The target is coproporphyrinogen oxidase from Mesangiospermae, possibly just one domain of it.

Target sequence: MLLRKIGQADLAMKLMHSKTGMGGVKRRDVKHFHSIQKQACDKFDPSFYPRFKKWCDDYFYIKHRDERRGLGGIFFDDLNDYDQEMLLKFSTECANSVVPAYIPIVEKRKDMEFTEQNKAWQQLRRGRYVEFNLVYDRGTTFGLKTGGRIESILVSLPLSARWEYDHKPEEGTEEWKLLDACINPKEWI

Starting minibinder sequence: GYEIDLSKAKSQKDAAIILLTGLKEANEEILKRLIEKGSSKFSIEIYELIIELLSKRLKDYKENDGKGIDYSSTKEKLFEKIDEQSDYLKANQ

Here is the predicted structure of the unmutated complex.
Amino acid sequence: MLLRKIGQADLAMKLMHSKTGMGGVKRRDVKHFHSIQKQACDKFDPSFYPRFKKWCDDYFYIKHRDERRGLGGIFFDDLNDYDQEMLLKFSTECANSVVPAYIPIVEKRKDMEFTEQNKAWQQLRRGRYVEFNLVYDRGTTFGLKTGGRIESILVSLPLSARWEYDHKPEEGTEEWKLLDACINPKEWI
Amino acid sequence: GYEIDLSKAKSQKDAAIILLTGLKEANEEILKRLIEKGSSKFSIEIYELIIELLSKRLKDYKENDGKGIDYSSTKEKLFEKIDEQSDYLKANQ
């Protein structure tokens, strides 16, 4: 069926950690992204956003680290319990919402300066992205060739990724707040 | 910490091999630290299964272009061990 494409709610995190958005993710940016996704969901069914947000938070869980890959969004896979023409329209609406979700954030951040600490933090989060995709992502059976396929994650990956044994950002920093949100998913809206 | 550099990759396959090698080595370092620290048997076994999974994926990319070998039995063992650890920790809170 259609889509892991909606599960690309972690695209907000990928985009903001790309070369264009390296200045770091803010909680207000996450709220904006979730708000746009909820608006798209609400056009079709008020239960969609809570259901698909929870699905996203549950699916992208890195069990051995007790944290999520990123900051969530909406995700569903292989929905068969709704009218398929409605699901196509819904998926199209979600796809169309990507531009208003991302462009304001990109414009705000594309020229922001960043520190080595910002870069190191982005690399650590990219490490978690890679780790989930290579260890936990299930894929389809044909997709055991493509489930967690590395080619699919290379498109957006910065040239480097990083892992540390026991990295703990200082409490109260933006990095700490975002890590806490990965450990304990938030009600953004 | 461990870091990878994809700027030297000569193909998508080569990039996959660099990435899998780096993640595997990073988890091997974590396993070494867990053993030195005297960490629980659960933690050690979980990381051993992760390294096994990554080793199989790395071999698949090197020998089979990542066509996908069924890794489901290794993943099931990993998930079962993680669940056992979680149940143990809850029972001992």

All structures and effects on binding here are computed, not measured, and reflect how a structure prediction model judges the interface.

The first variant changes D to I at position 5, in the binder's strand, where D5 only grazes the target's L159. By the model, it is far less likely to bind than the starting design, which remains the incumbent. No reliable pose emerges. So faint a contact does not explain the loss, though the flanking binder residues I4 and L6 both hydrogen-bond to the target's backbone, and the substitution may disturb that pairing.

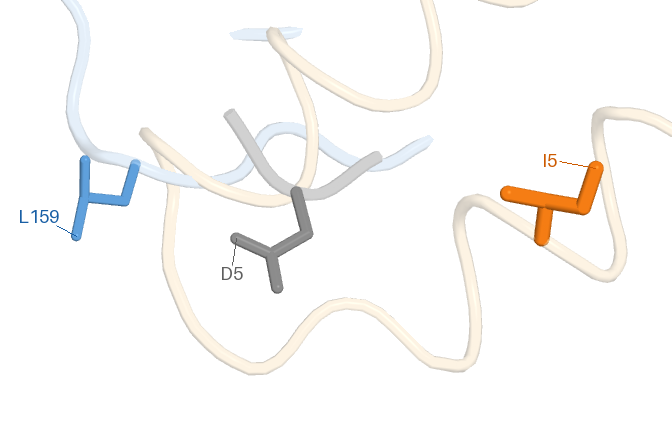
D to I at position 5 beside the target's L159, with the variant laid onto the earlier pose, the old side chain gray, the new one orange and target residues blue. Only one of the repeated predictions is pictured each time, with dashes for its possible hydrogen bonds; a bond that most other predictions lack is treated as absent in the text.

Two substitutions come together in the binder's first helix: A to G at position 16 and G to L at position 22. A16 rests against the target's I150, and G22 lies at the edge of its W163. The model rates the pair far less likely to bind, and the incumbent stays. It cannot place this binder with confidence. Glycine removes a packing methyl group and tends to weaken helices, while leucine may crowd a tight spot; either could be responsible.

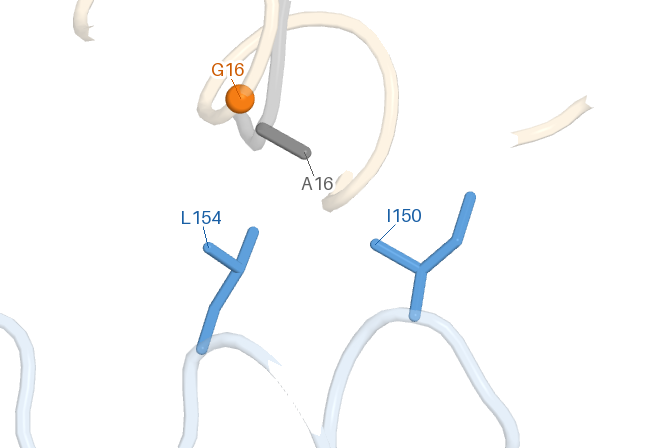
A to G at position 16, with the target's I150 and L154.

Further along that helix, N becomes E at position 27. N27 makes only glancing contact with the target's H64, R65 and E131. This variant is more likely to bind, by the model, and becomes the incumbent. E27 forms a salt bridge with the target's R65, and the binder's R57 now packs against I150. The new charge pair probably outweighs the cost of sitting near the target's negatively charged E131.

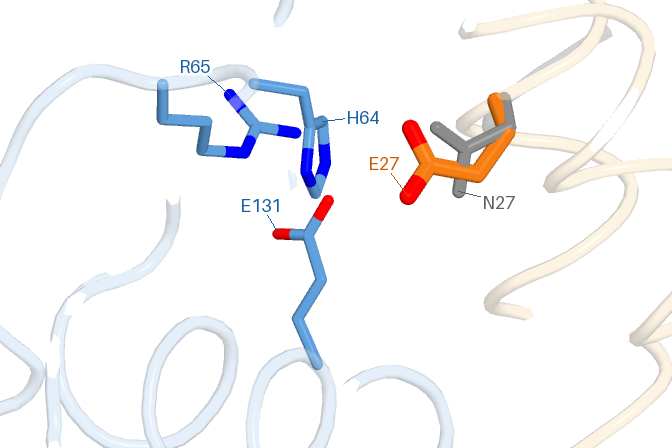
N to E at position 27, with the target's H64, R65 and E131.

In the loop after the binder's second helix, D changes to N at position 65. The backbone of D65 hydrogen-bonds to the target's R149. The modelled likelihood of binding is about the same, so the substitution is not kept. N65 has no lasting target contact, while the binder's L19 picks up the target's L157. The loop's hydrogen bond appears dispensable, or its loss is offset.

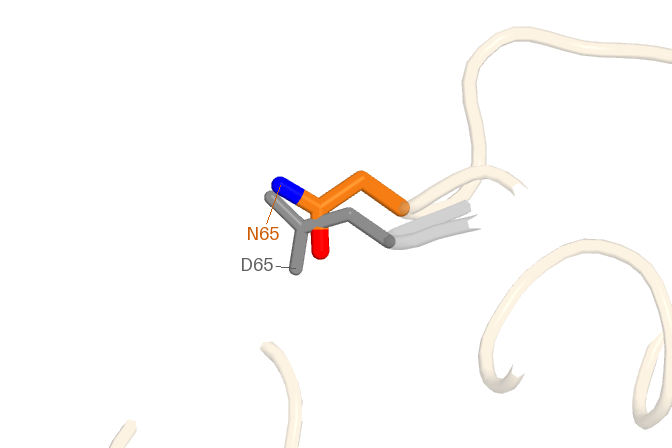
D to N at position 65, with no target residue near enough to draw.

The next variant combines E to K at position 25 with R to L at position 57. E25, in the first helix, has no stable target contact. R57, in the second, hydrogen-bonds to the backbone of the target's L134 and G148 and packs against I150. The result is less likely to bind in the model, and both are dropped. K25 makes no stable contact either, and L57 merely brushes the target's L144. The binder's Y47 gains a hydrogen bond to the target's H64, but A15 and L23 lose packing on the target's L154 and L134, respectively. Leucine cannot donate arginine's side-chain hydrogen bonds, which makes it the likelier cause, although the two substitutions are not separated.

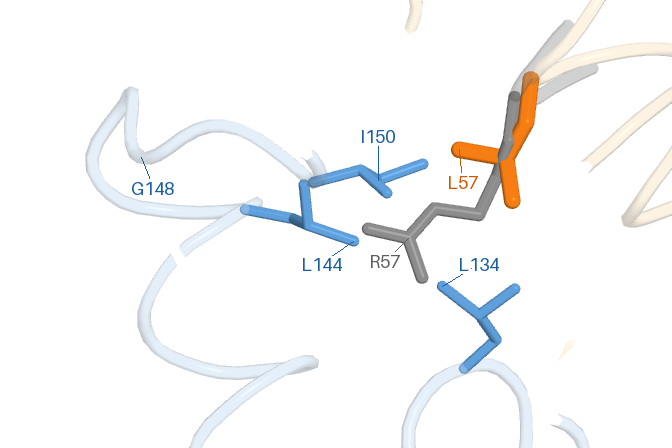
R to L at position 57, with the target's L134, L144, G148 and I150.

Back in the loop, G becomes D at position 66, where the glycine backbone hydrogen-bonds to the target's R149. The model finds binding about as likely as before, and the incumbent holds. D66 gives up that bond and just reaches the target's K145. Some binder contacts with the target's I150 and G148 fade as others appear at Y165, Y136 and K63, so the gains and losses may cancel.

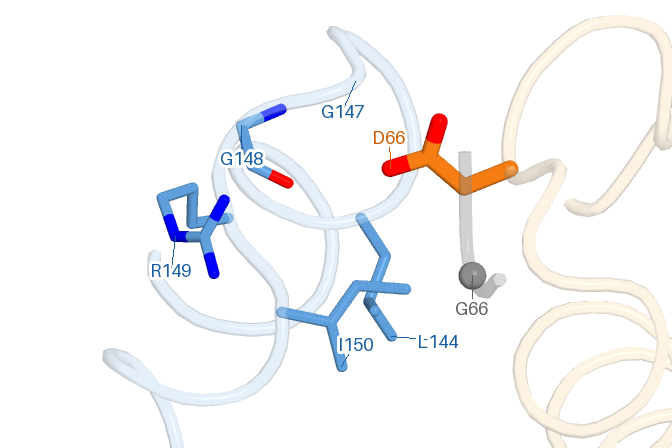
G to D at position 66, with the target's L144, G147, G148, R149 and I150.

Position 22 is now changed alone, from G to W. The glycine has only marginal contact with the target's W163. Binding becomes far less likely, by the model, and glycine stays. W22 packs against the target's V130, A161 and W163, but the pose shifts. Despite some gains elsewhere, the binder's I4, L6 and L19 lose their packing on the target's W163, L159 and L134, respectively. A bulky side chain here seems to displace existing contacts, which would also fit the earlier variant carrying leucine.

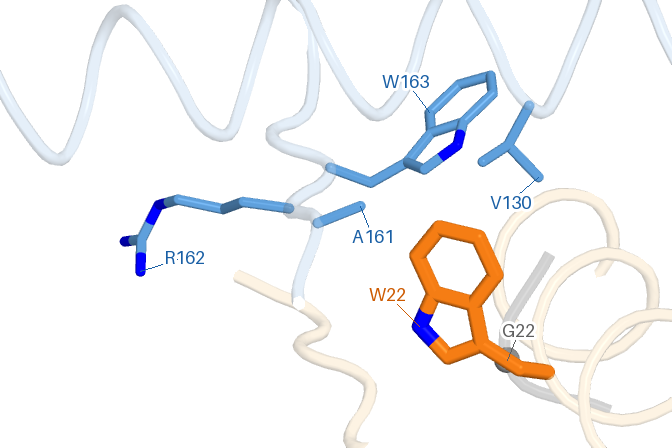
G to W at position 22, with the target's V130, A161, R162 and W163.

Next door, L changes to G at position 23. L23 nestles among the target's E131, L134 and W163. The model judges this variant far less likely to bind, and it is set aside. No dependable pose is found. Removing the leucine probably leaves a cavity in a largely hydrophobic patch, and glycine may also loosen the helix.

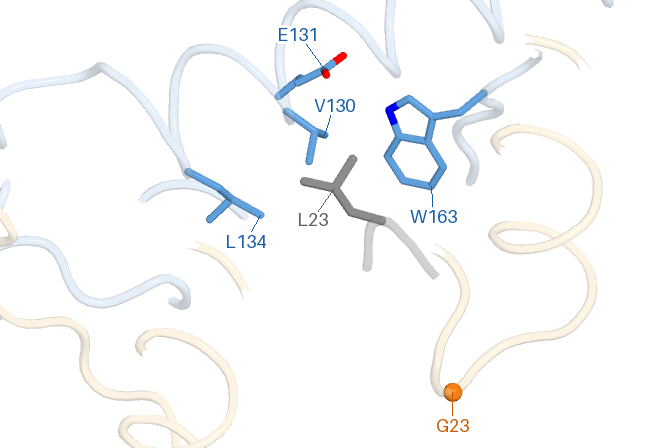
L to G at position 23, with the variant laid onto the earlier pose beside the target's V130, E131, L134 and W163.

Another pair is L to E at position 6 and Y to F at position 61. L6, just past the strand, packs against the target's L159 and shares a backbone hydrogen bond with it. Y61, in the second helix, both packs against and hydrogen-bonds to the target's I150 and E151. Together they make binding far less likely in the model, and neither is carried forward. E6 still touches L159 but loses the backbone bond. F61 lies against the target's L144 and I150 without any hydrogen bond, and the binder's I4, A15 and A16 also shed packing. Placing a charge against leucine and removing the tyrosine hydroxyl are both plausible costs, and their shares are unknown.

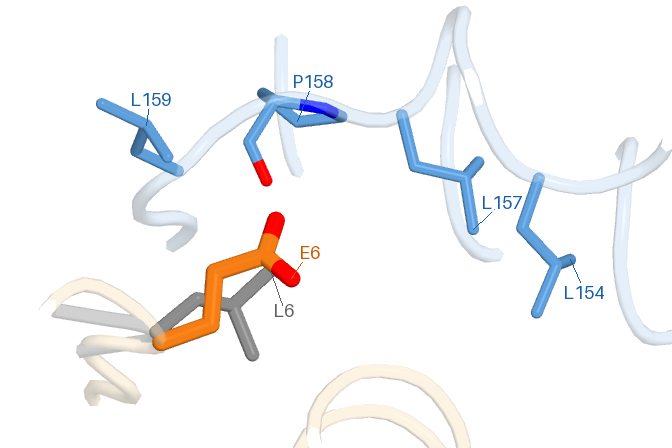
L to E at position 6, with the target's L154, L157, P158 and L159.

In the second helix, L becomes E at position 53, where the leucine leans on the target's V135. By the model this is less likely to bind, so the incumbent is unchanged. E53 finds no steady partner. The binder's E27 gains a hydrogen bond to the target's H64, but R57 loses G148 and I150, and A15 loses L154. A carboxylate is probably a poor neighbour for the nonpolar valine.

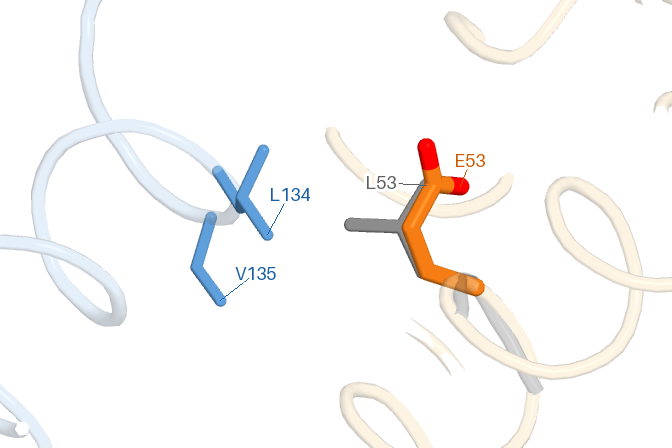
L to E at position 53, with the target's L134 and V135.

The following variant pairs I to D at position 30 with N to G at position 64. I30, in the first helix, packs against the target's Y165, while the binder's loop residue N64 has no persistent target contact. The model considers it more likely to bind, and it takes over as incumbent with both substitutions. D30 keeps the Y165 contact and adds a salt bridge to the target's R65, while G64 stays clear of the target. The binder's E27 and Y47 gain hydrogen bonds to the target's H64 and R65, respectively, though R57 leaves I150. Another acid beside R65 is an appealing explanation, but the glycine could also help by relaxing the loop.

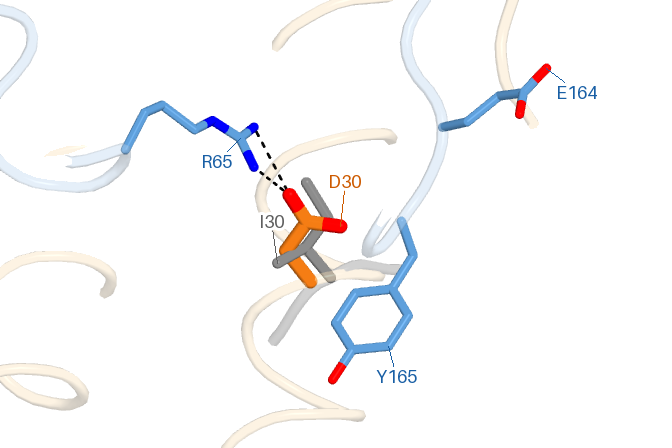
I to D at position 30, with the target's R65, E164 and Y165.

In the strand, I changes to V at position 4. I4 packs against the target's S160, A161 and W163 and makes a backbone hydrogen bond with A161. The predicted chance of binding hardly moves, and isoleucine is retained. V4 keeps all of these except S160. Elsewhere the binder loses some contact with the target's I150 and G148 and gains a hydrogen bond to T141. Valine is also branched and suited to strands, which probably preserves what matters here.

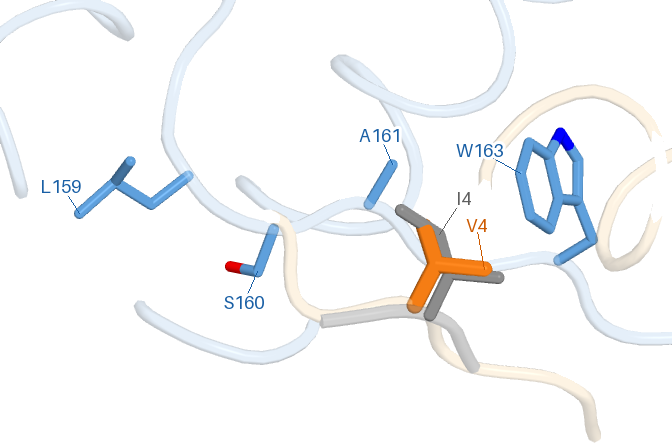
I to V at position 4, with the target's L159, S160, A161 and W163.

In the third helix, S becomes I at position 86. S86 has no consistent contact with the target. This variant is less likely to bind, according to the model, and is not adopted. I86 has no consistent contact either, and the binder's R57 loses its hydrogen bond to the target's G148. That bond also disappears in variants that fare like their incumbent, so the contacts leave this result unexplained.

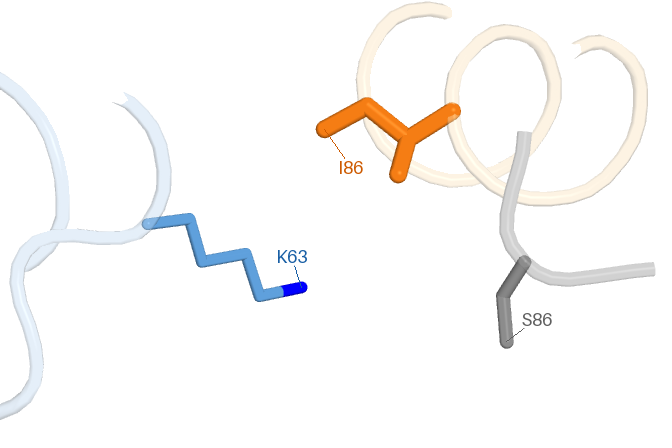
S to I at position 86 near the target's K63, with the old binder laid onto the new pose.

Returning to the loop, K changes to S at position 67. K67 holds no steady target contact. The model makes this variant more likely to bind, and it becomes the incumbent. S67 lightly touches the target's R149. The binder's E3 now packs against the target's R162 and R57 regains I150, while L19 loses L134. Removing a positive charge near R149 may ease repulsion, though the contacts do not establish this.

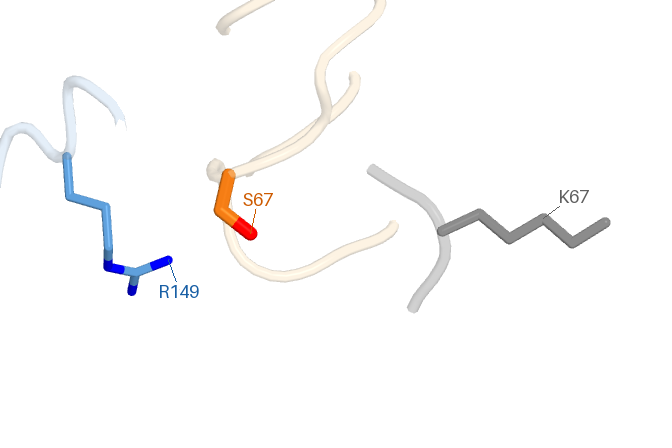
K to S at position 67 near the target's R149, with the old binder laid onto the new pose.

Position 27 changes again, from E to F. E27 hydrogen-bonds to the target's H64 and forms a salt bridge with R65, close to the like-charged E131. By the model, the variant is far less likely to bind, and glutamate stays. F27 packs against H64 and E131 but makes neither polar interaction, and the binder's L19 regains L134 as Q12 loses L154. Taken with the earlier asparagine, this suggests that the site rewards a negative charge and tolerates a neutral polar group better than an aromatic ring.

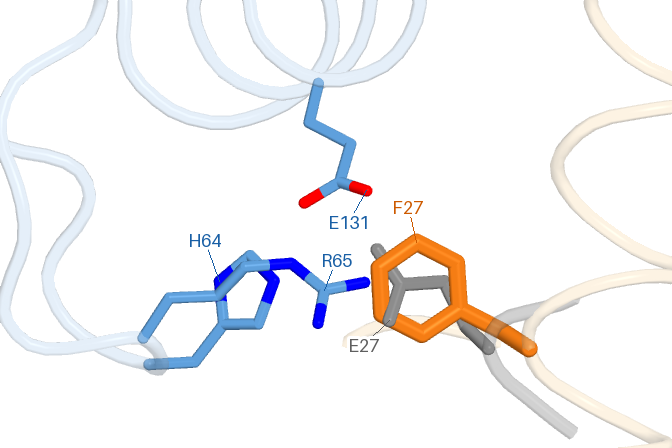
E to F at position 27, with the target's H64, R65 and E131.

The best design overall carries N to E at position 27, I to D at position 30, N to G at position 64 and K to S at position 67. By the model, it is far more likely to bind than the starting design, and its interface is confidently predicted.

Final sequence: GYEIDLSKAKSQKDAAIILLTGLKEAEEEDLKRLIEKGSSKFSIEIYELIIELLSKRLKDYKEGDGSGIDYSSTKEKLFEKIDEQSDYLKANQ

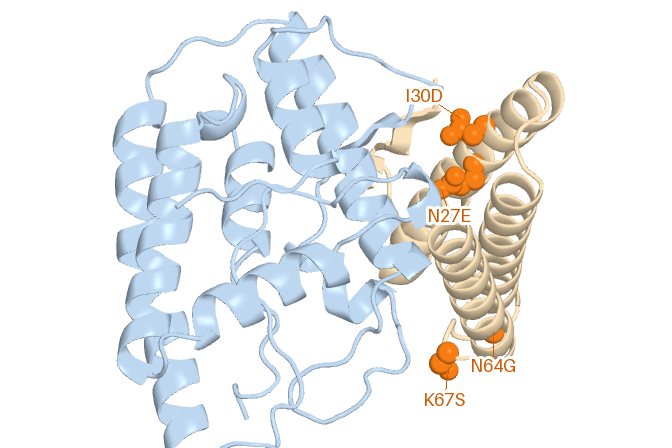
The final complex, with the target pale blue, the binder pale orange and the side chains that differ from the start as orange spheres.

Against this target, the predictions favor a binder whose positions 2, 4 and 6 pair backbone to backbone with the target's W163, A161 and L159, with a branched hydrophobic residue at 4 and aspartate rather than isoleucine at 5. The first helix presents nonpolar side chains at 16, 19, 20 and 23 to the target's V130, L134, I150 and W163, with L23 especially important, and keeps glycine at 22. An acid at 27 meets the target's R65, and another at 30 is supported as part of a pair of substitutions.

In the second helix, the predictions favor leucine at 53 and, on evidence from paired substitutions only, R57 and Y61 to hydrogen-bond with the target around L134, G148, I150 and E151. The following loop tolerates the changes tried at 65 and 66 and prefers serine to lysine at 67. The third helix meets the target's Y136 through K75, F79 and I82, which remain untested. The predictions argue against bulk at 22, a cavity at 23, an aromatic ring at 27, a negative charge at 53 and isoleucine at 86.